Q: The target is a cyclase from Pontibacter, possibly a single domain of it: MGYLLIRHEVNDFDHWKTAYNEHKGAREKAGLRDLYLLQNKYNHNEVVILFETENDHRAQDFIESEDLKKAMERAGVVGMPEIRMLEGESAHV

The starting minibinder is: SEPELAQQLRDAAFELYQAQGKHGNKNGSSMYKQLKADPSKIDEVERELEEKIKNNPKAVRAKKRLFSLGKQNPELFLRVMRVPYMFIPQ

This is the structural model for those sequences.
């Protein structure tokens, strides 16, 4: 099972969250399913998002896309995002 | 494989950015713009960046890794770097 982790800082979480919600269609087309949206407890403008991925190639295309670039700019992402493609299994027994 | 190299490039680029603190946006943007304009100048771009970070051992190590990986596939290097550097504030 494939996963995509994105971690970045934002100017304002509420603004970012609105833009994030508006961009859901693009993630769905890329085969990404939202699993967790997390904030750093001691800096709420640091956001960690985990997605499940249907296909590594489509996920790779998404993270390299002009559409994501523009979406992050509109959302107020600050600095370089940390982006990792992961694989694993459920920790549930 | 190309996806594995792309992830290694992203990791090295993030390490380089993080090690530079407040200079990361400016130096990263400058590096990307020069490479996009003329990919054949990758050695010149690396040397120019080295001069800016030479007193920062963590940044120098990350830069060496990034450019070592980037020279394996310069087209992929530019593609990977597009998102982080094109709209990071100057």
């Amino acid at each position: 099972m494939g996963y995509l982790l994105i971690r970045h800082e934002v100017n304002d979480f509420d603004h970012w969250k609105t833009a994030y919600n508006e961009h859901k269609g693009a993630r769905e087309k890329a085969g990404l399913r939202d699993l967790y949206l997390l904030q750093n407890k001691y800096n709420h403008n640091e956001v960690v998002i985990l997605f499940e991925t249907e296909n590594d190639h489509r996920a790779q295309d998404f993270i390299e896309s002009e559409d994501l670039k523009k979406a992050m700019e509109r959302a107020g992402v600050v600095g370089m995002p940390e982006i990792r493609m992961l694989e694993g299994e459920s920790a549930h027994v | 494989s190309e996806p594995e190299l792309a992830q290694q490039l992203r990791d090295a680029a993030f390490e380089l950015y993080q090690a530079q603190g407040k200079h990361g946006n400016k130096n990263g943007s400058s590096m990307y713009k020069q490479l996009k304009a003329d990919p054949s100048k990758i050695d010149e771009v690396e040397r120019e960046l080295e001069e800016k970070i030479k007193n920062n051992p963590k940044a120098v190590r990350a830069k060496k890794r990034l450019f070592s990986l980037g020279k394996q596939n310069p087209e992929l290097f530019l593609r990977v770097m597009r998102v982080p550097y094109m709209f990071i504030p100057q």

A: Every structure and binding outcome here is predicted rather than measured.

Q: Should R79D in the binder be considered a gain-of-binding mutant?

A: No, it is predicted to lose binding. Arg79, in binder helix 5, forms a salt bridge with target Glu64. Aspartate would put two negative charges together, which may explain why the mutant has no reliable placement on the target. The starting sequence remains the working design.

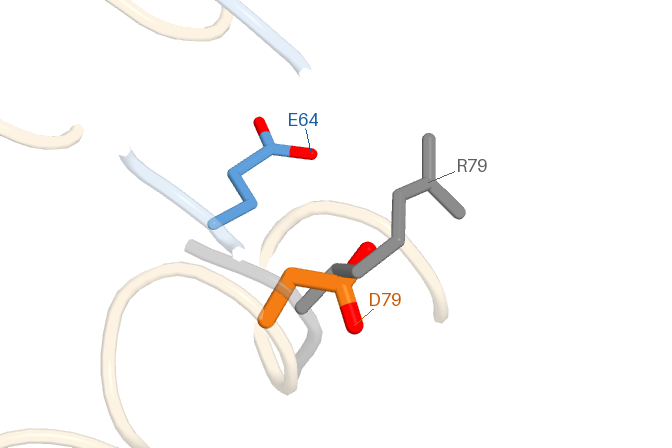
R79D overlaid on the earlier pose near target Glu64, with the old side chain gray, the new one orange and the target blue. These views use one predicted model apiece and draw its polar contacts as dashes; only those that persist from model to model count as bonds in the text.

Q: How does R10Y+M86Q compare with the working design?

A: It falls short in predicted affinity and is dropped. Arg10, in binder helix 1, rests against target Ile63 and Ile83, while Met86, in helix 5, meets target Lys69. The mutant's binding position is uncertain, and the pair cannot show which change is responsible.

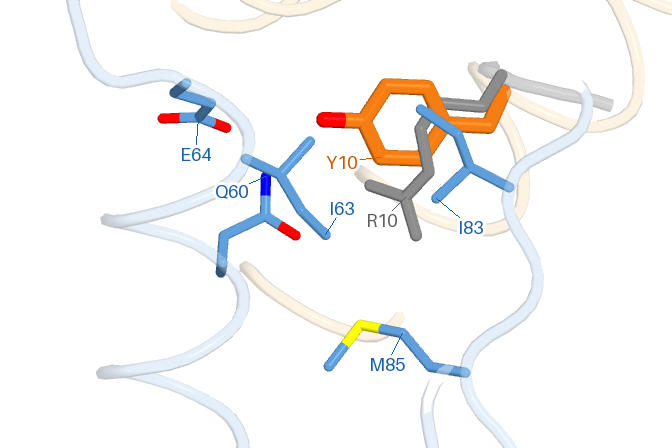
R10Y with target Gln60, Ile63, Glu64, Ile83 and Met85.

Q: Does binding survive D11W+R82V intact?

A: No, predicted binding weakens, so neither change stays. Binder Asp11, in helix 1, pairs with target Arg84. Binder Arg82, in helix 5, pairs with target Glu66 and hydrogen-bonds to the backbone of Glu64. Neither replacement can form a salt bridge, a plausible reason that no dependable complex emerges.

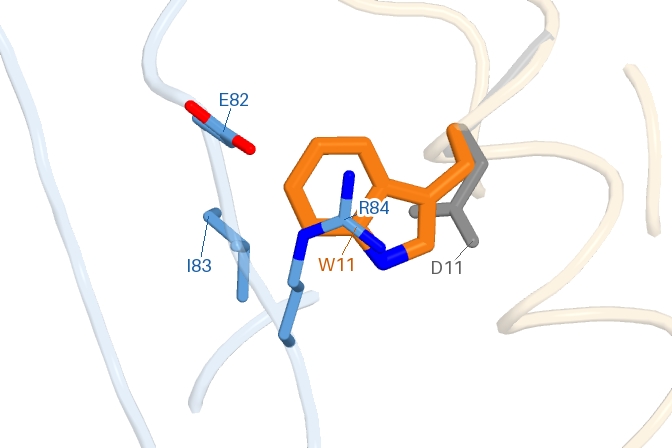
D11W overlaid on the earlier pose beside target Glu82, Ile83 and Arg84.

Q: Does R10Y alone count as a gain?

A: No, it is predicted to be about neutral, and the working design stands. Tyrosine keeps target Ile83, trades Ile63 for Met80 and hydrogen-bonds to the backbone of Pro81. Binder Gln7 gains a bond to the target's Ile83 backbone, but binder Ala13 and Tyr17 lose target Met80 and Gly79, respectively. The gains and losses may cancel.

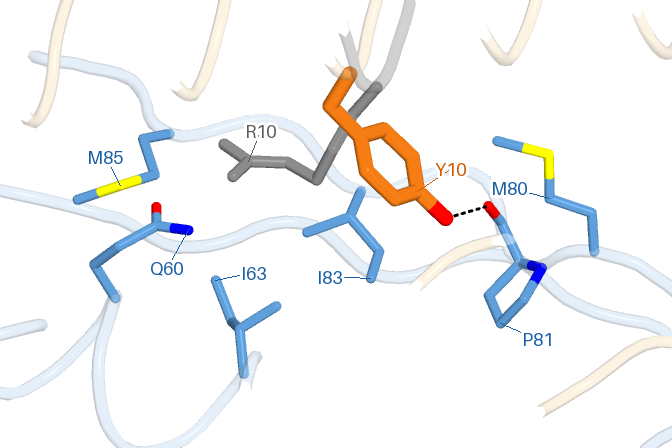
R10Y among target Ile63, Met80, Pro81 and Ile83.

Q: How does P84M+I88L compare in affinity?

A: It is predicted to outperform the working design by a wide margin, and replaces it. Binder Met84, in helix 5, lies against target Met80 as proline did, while loop position 88 has no consistent contact before or after. Binder Arg79 and Val83 add packing against target Glu64 and Ile63, respectively, though binder Ala13 loses target Met80 and Tyr17 loses Gly79. Removing a proline may let the helix settle better, but neither change can be credited alone.

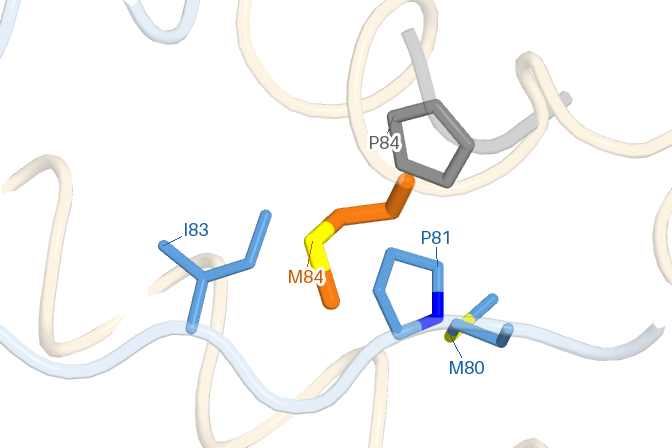
P84M with target Met80, Pro81 and Ile83.

Q: Does binding hold up under D11A?

A: No, it is predicted to weaken, so Asp11 stays. Alanine gives up the salt bridge to target Arg84 and finds no other lasting partner. Binder Pro3 also loses packing with target His57, and binder Gln7 with target Arg84 and Met85. The charge pair probably helps seat this end of helix 1.

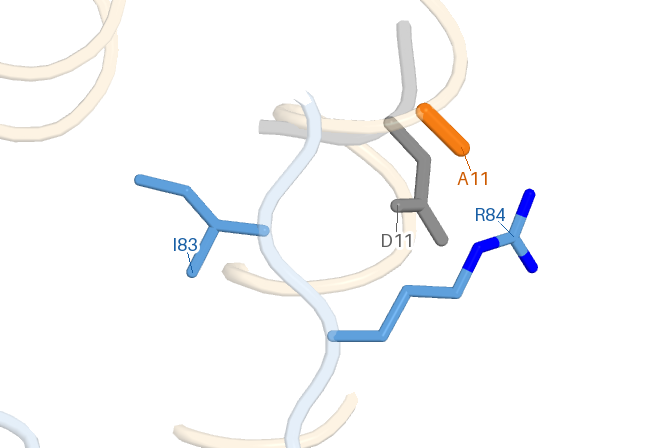
D11A beside target Ile83 and Arg84.

Q: Is R10Y a gain-of-binding change with Met84 and Leu88 present?

A: Yes, it gains predicted binding and is carried forward. Here Arg10 hydrogen-bonds to target Gln60 and the Ile83 backbone, and tyrosine retains only the packing on Ile83. However, binder Glu2 now bonds to target Gln60, binder Pro3 meets target Asp56, and binder Gln7 bonds to the target's Ile83 backbone. Since this change was neutral earlier, its benefit seems to depend on how the surrounding binder sits.

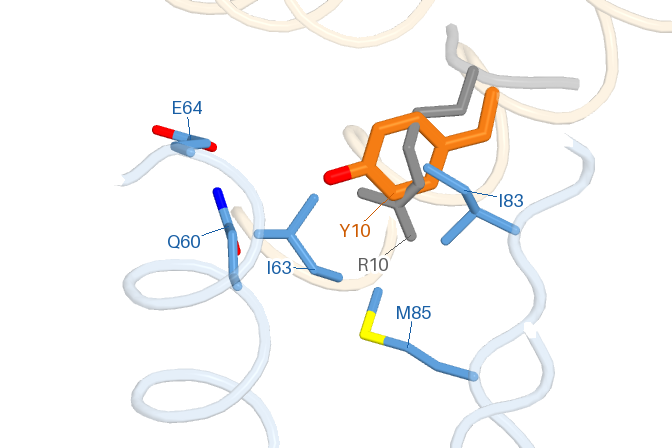
R10Y near target Gln60, Ile63 and Ile83.

Q: Where does M86Q stand against the working design?

A: It comes out ahead in predicted affinity and is kept. Glutamine lies against target Lys69, as methionine did, and binder Phe87 gains target Val77. Binder Arg82 stops packing against that lysine, although their positive charges are now close. A polar amide may suit this charged spot better than a hydrophobic group. The working design now holds both changes that together hurt the starting sequence.

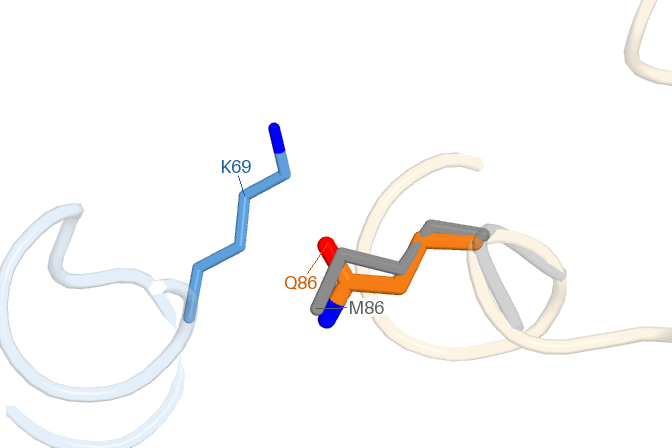
M86Q beside target Lys69.

Q: Does binding survive Y85W+L88E?

A: No, predicted binding weakens sharply, and the pair is discarded. In binder helix 5, Trp85 keeps tyrosine's contact with target Met80. Binder Leu88 by now rests on target Gly79 and Met80, and glutamate loses both. Binder Met84 also loses target Pro81 and Ile83, and binder Glu2 its bond to Gln60. A charge probably suits this nonpolar patch poorly, though the bulkier tryptophan may contribute.

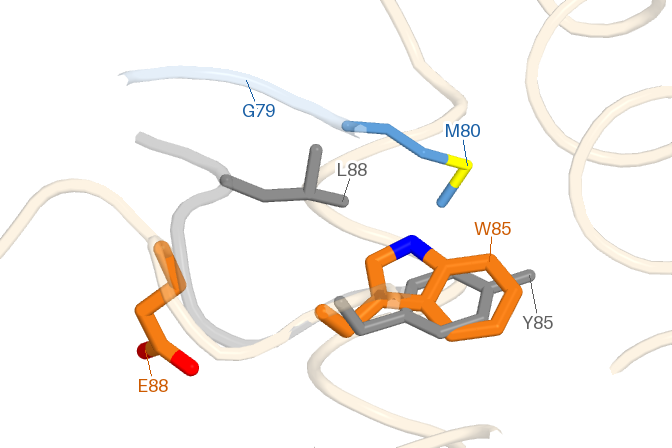
Y85W+L88E with target Gly79 and Met80.

Q: Should Q7V+L88A be considered a gain?

A: No, the predicted loss is large, and neither change is adopted. Gln7, in binder helix 1, hydrogen-bonds to the target backbone at Ile83 and Met85. Valine's side chain cannot, and simply leans on Met85. Binder Ala88 only grazes target Gly79, and binder Met84 again loses target Pro81 and Ile83. Either change could be costly.

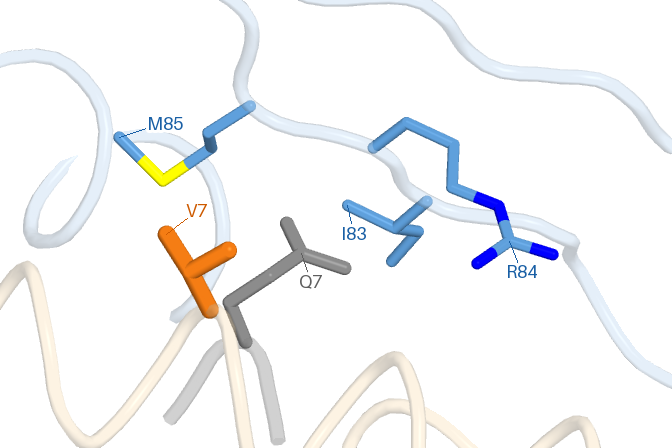
Q7V alongside target Ile83, Arg84 and Met85.

Q: How does F87R compare with the working design?

A: Its predicted affinity falls short, so Phe87 stays. From the binder loop, the ring contacts target Met72, Glu73, Val77 and Val78. Arginine keeps the packing on Glu73 and Val78 and the backbone-to-backbone bond with target Gly79, but loses Met72 and swaps packing on Val77 for a bond to its backbone. That bond apparently cannot repay the lost hydrophobic contact.

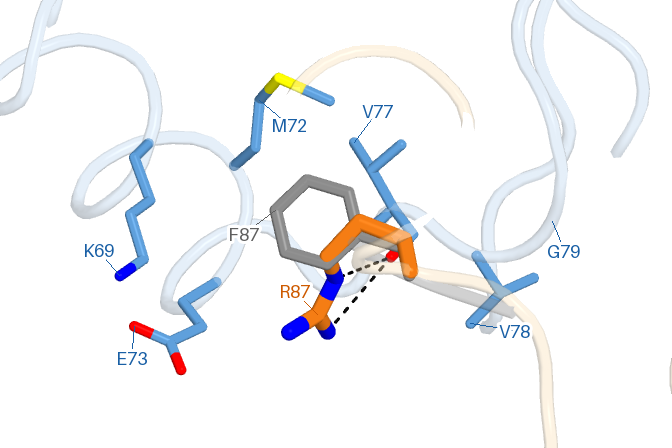
F87R among target Met72, Glu73, Val77, Val78 and Gly79.

Q: Does Q86F leave binding intact?

A: No, modelled binding weakens, and Gln86 is retained. Phenylalanine touches target Glu73 as well as Lys69, and binder Arg82 regains packing on that lysine. However, binder Phe87 loses target Val77, and binder Glu2 nears the like-charged target Glu64. As with methionine, a hydrophobic residue here may compromise the fit of Phe87 next door.

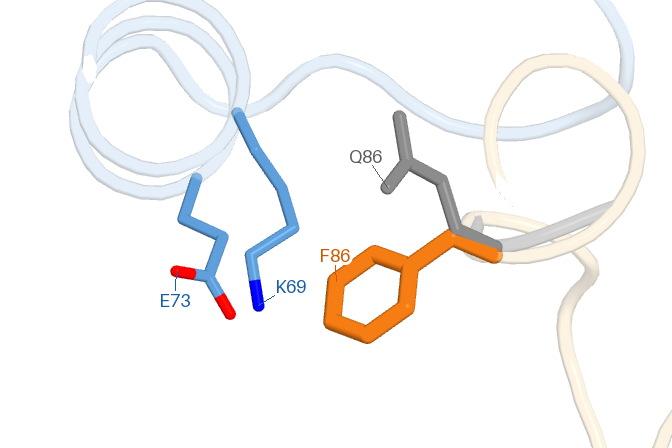
Q86F beside target Lys69 and Glu73.

Q: Is F87S a gain-of-binding mutant?

A: No, it is predicted to lose a great deal of binding and is set aside. Serine only skims target Met72, Val77, Val78 and Gly79. It is probably too small and polar to fill the ring's place, whereas arginine's long chain preserves some packing and costs less.

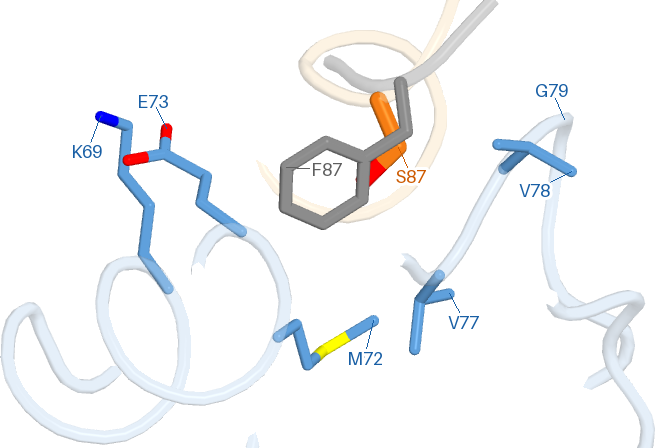
F87S with target Met72, Val77, Val78 and Gly79.

Q: How does L88A alone compare?

A: It falls far short in predicted affinity, so Leu88 stays. Leucine covers target Gly79 and Met80, while alanine scarcely reaches Gly79, and binder Met84 loses target Ile83. Hydrophobic reach seems important here. This change could account for the large loss with Q7V+L88A, leaving the effect of Q7V unknown.

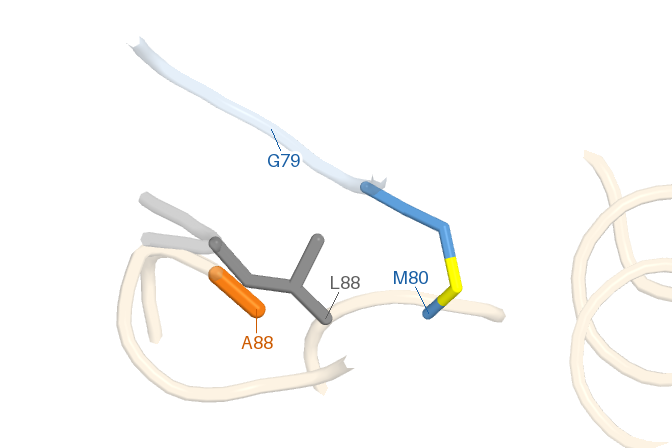
L88A beside target Gly79 and Met80.

Q: Does binding withstand E2F+V83G?

A: No, it is predicted to weaken greatly, and the working design stands. Phe2, in binder helix 1, lacks glutamate's hydrogen bond to target Gln60. In helix 5, Val83 sits against target Ile63 and Glu64, whereas glycine just brushes Lys69 and Pro81. Binder Arg82 loses its bond to the target backbone and binder Met84 loses packing, although binder Ala6 and Tyr10 find new contacts. Glycine may leave a gap and loosen the helix, but its share of the loss is unresolved.

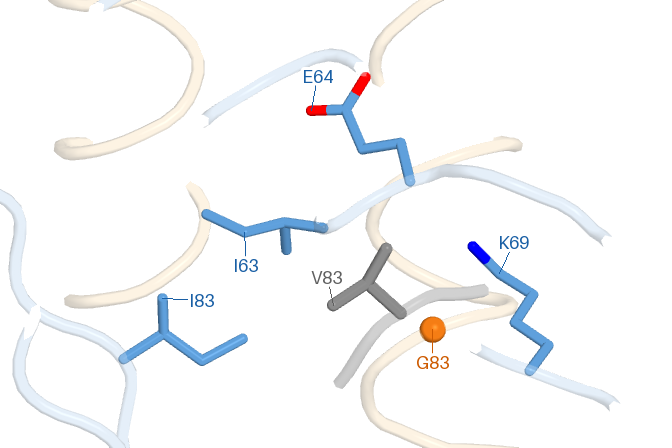
V83G with target Ile63, Glu64, Lys69 and Ile83.

Q: Does Y17F count as a gain?

A: No, predicted binding is about the same, and Tyr17 stays. Either ring at this helix 1 position rests on target Met80, suggesting that the hydroxyl adds little. Binder Glu2 loses its bond to target Gln60 without evident cost.

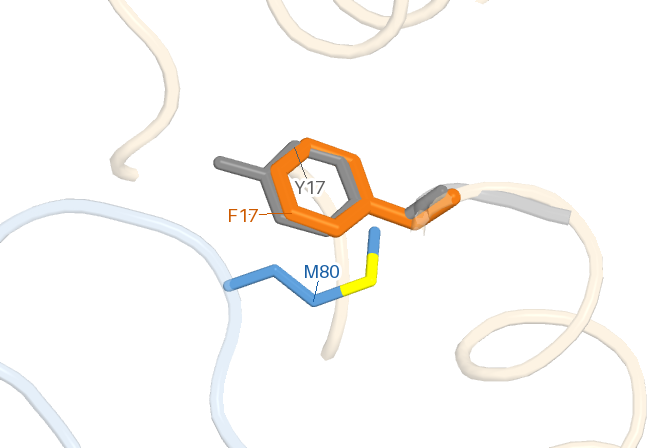
Y17F beside target Met80.

Q: How does Y10K measure up to the working design?

A: It is expected to bind less well and is not kept. Lysine still touches target Ile83 and bonds to Gln60, and binder Gln7 adds packing on target Met85. But binder Glu2 loses its own bond to Gln60, and binder Met84 loses target Ile83. Lysine resembles the earlier arginine, suggesting that tyrosine supports the neighboring contacts better than a flexible, positive side chain.

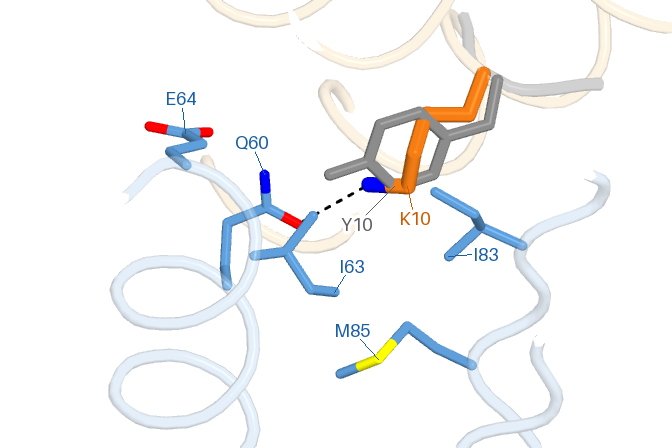
Y10K near target Gln60, Ile63 and Ile83.

Q: Which design is best overall?

A: The one carrying R10Y+P84M+M86Q+I88L, which has a confidently modelled interface and is predicted to bind far better than the start: SEPELAQQLYDAAFELYQAQGKHGNKNGSSMYKQLKADPSKIDEVERELEEKIKNNPKAVRAKKRLFSLGKQNPELFLRVMRVMYQFLPQ

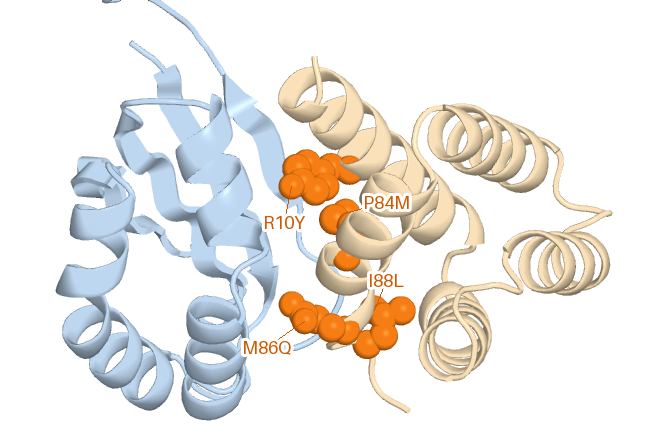
The final complex, with the target pale blue, the binder pale orange and the side chains changed by R10Y+P84M+M86Q+I88L as orange spheres.

Q: What does this target want from a binder?

A: The predictions favor large hydrophobic side chains around the target loop from Val77 to Pro81. The clearest cases are binder Phe87, which also reaches target Met72, and binder Leu88, over target Gly79 and Met80. Binder Phe14, Tyr17, Met84 and Tyr85 gather around that same methionine, with phenylalanine serving equally well at 17. Binder Val83 covers target Ile63, though its contribution is not isolated.

Around this core, they favor complementary charges: binder Asp11 for target Arg84, and binder Arg79 for target Glu64. Binder Gln7 and Arg82 supply hydrogen bonds to the target backbone, of uncertain individual worth. With Met84 and Leu88 in place, tyrosine is preferred at 10, followed by the addition of a neutral, polar glutamine at 86.

The predictions argue against shrinking or charging binder positions 87 and 88, breaking the salt bridges at 11 and 79, or returning to a positive residue at 10 or a hydrophobic one at 86. They also favor judging each change in context, since one that does nothing at first can help once other positions have changed.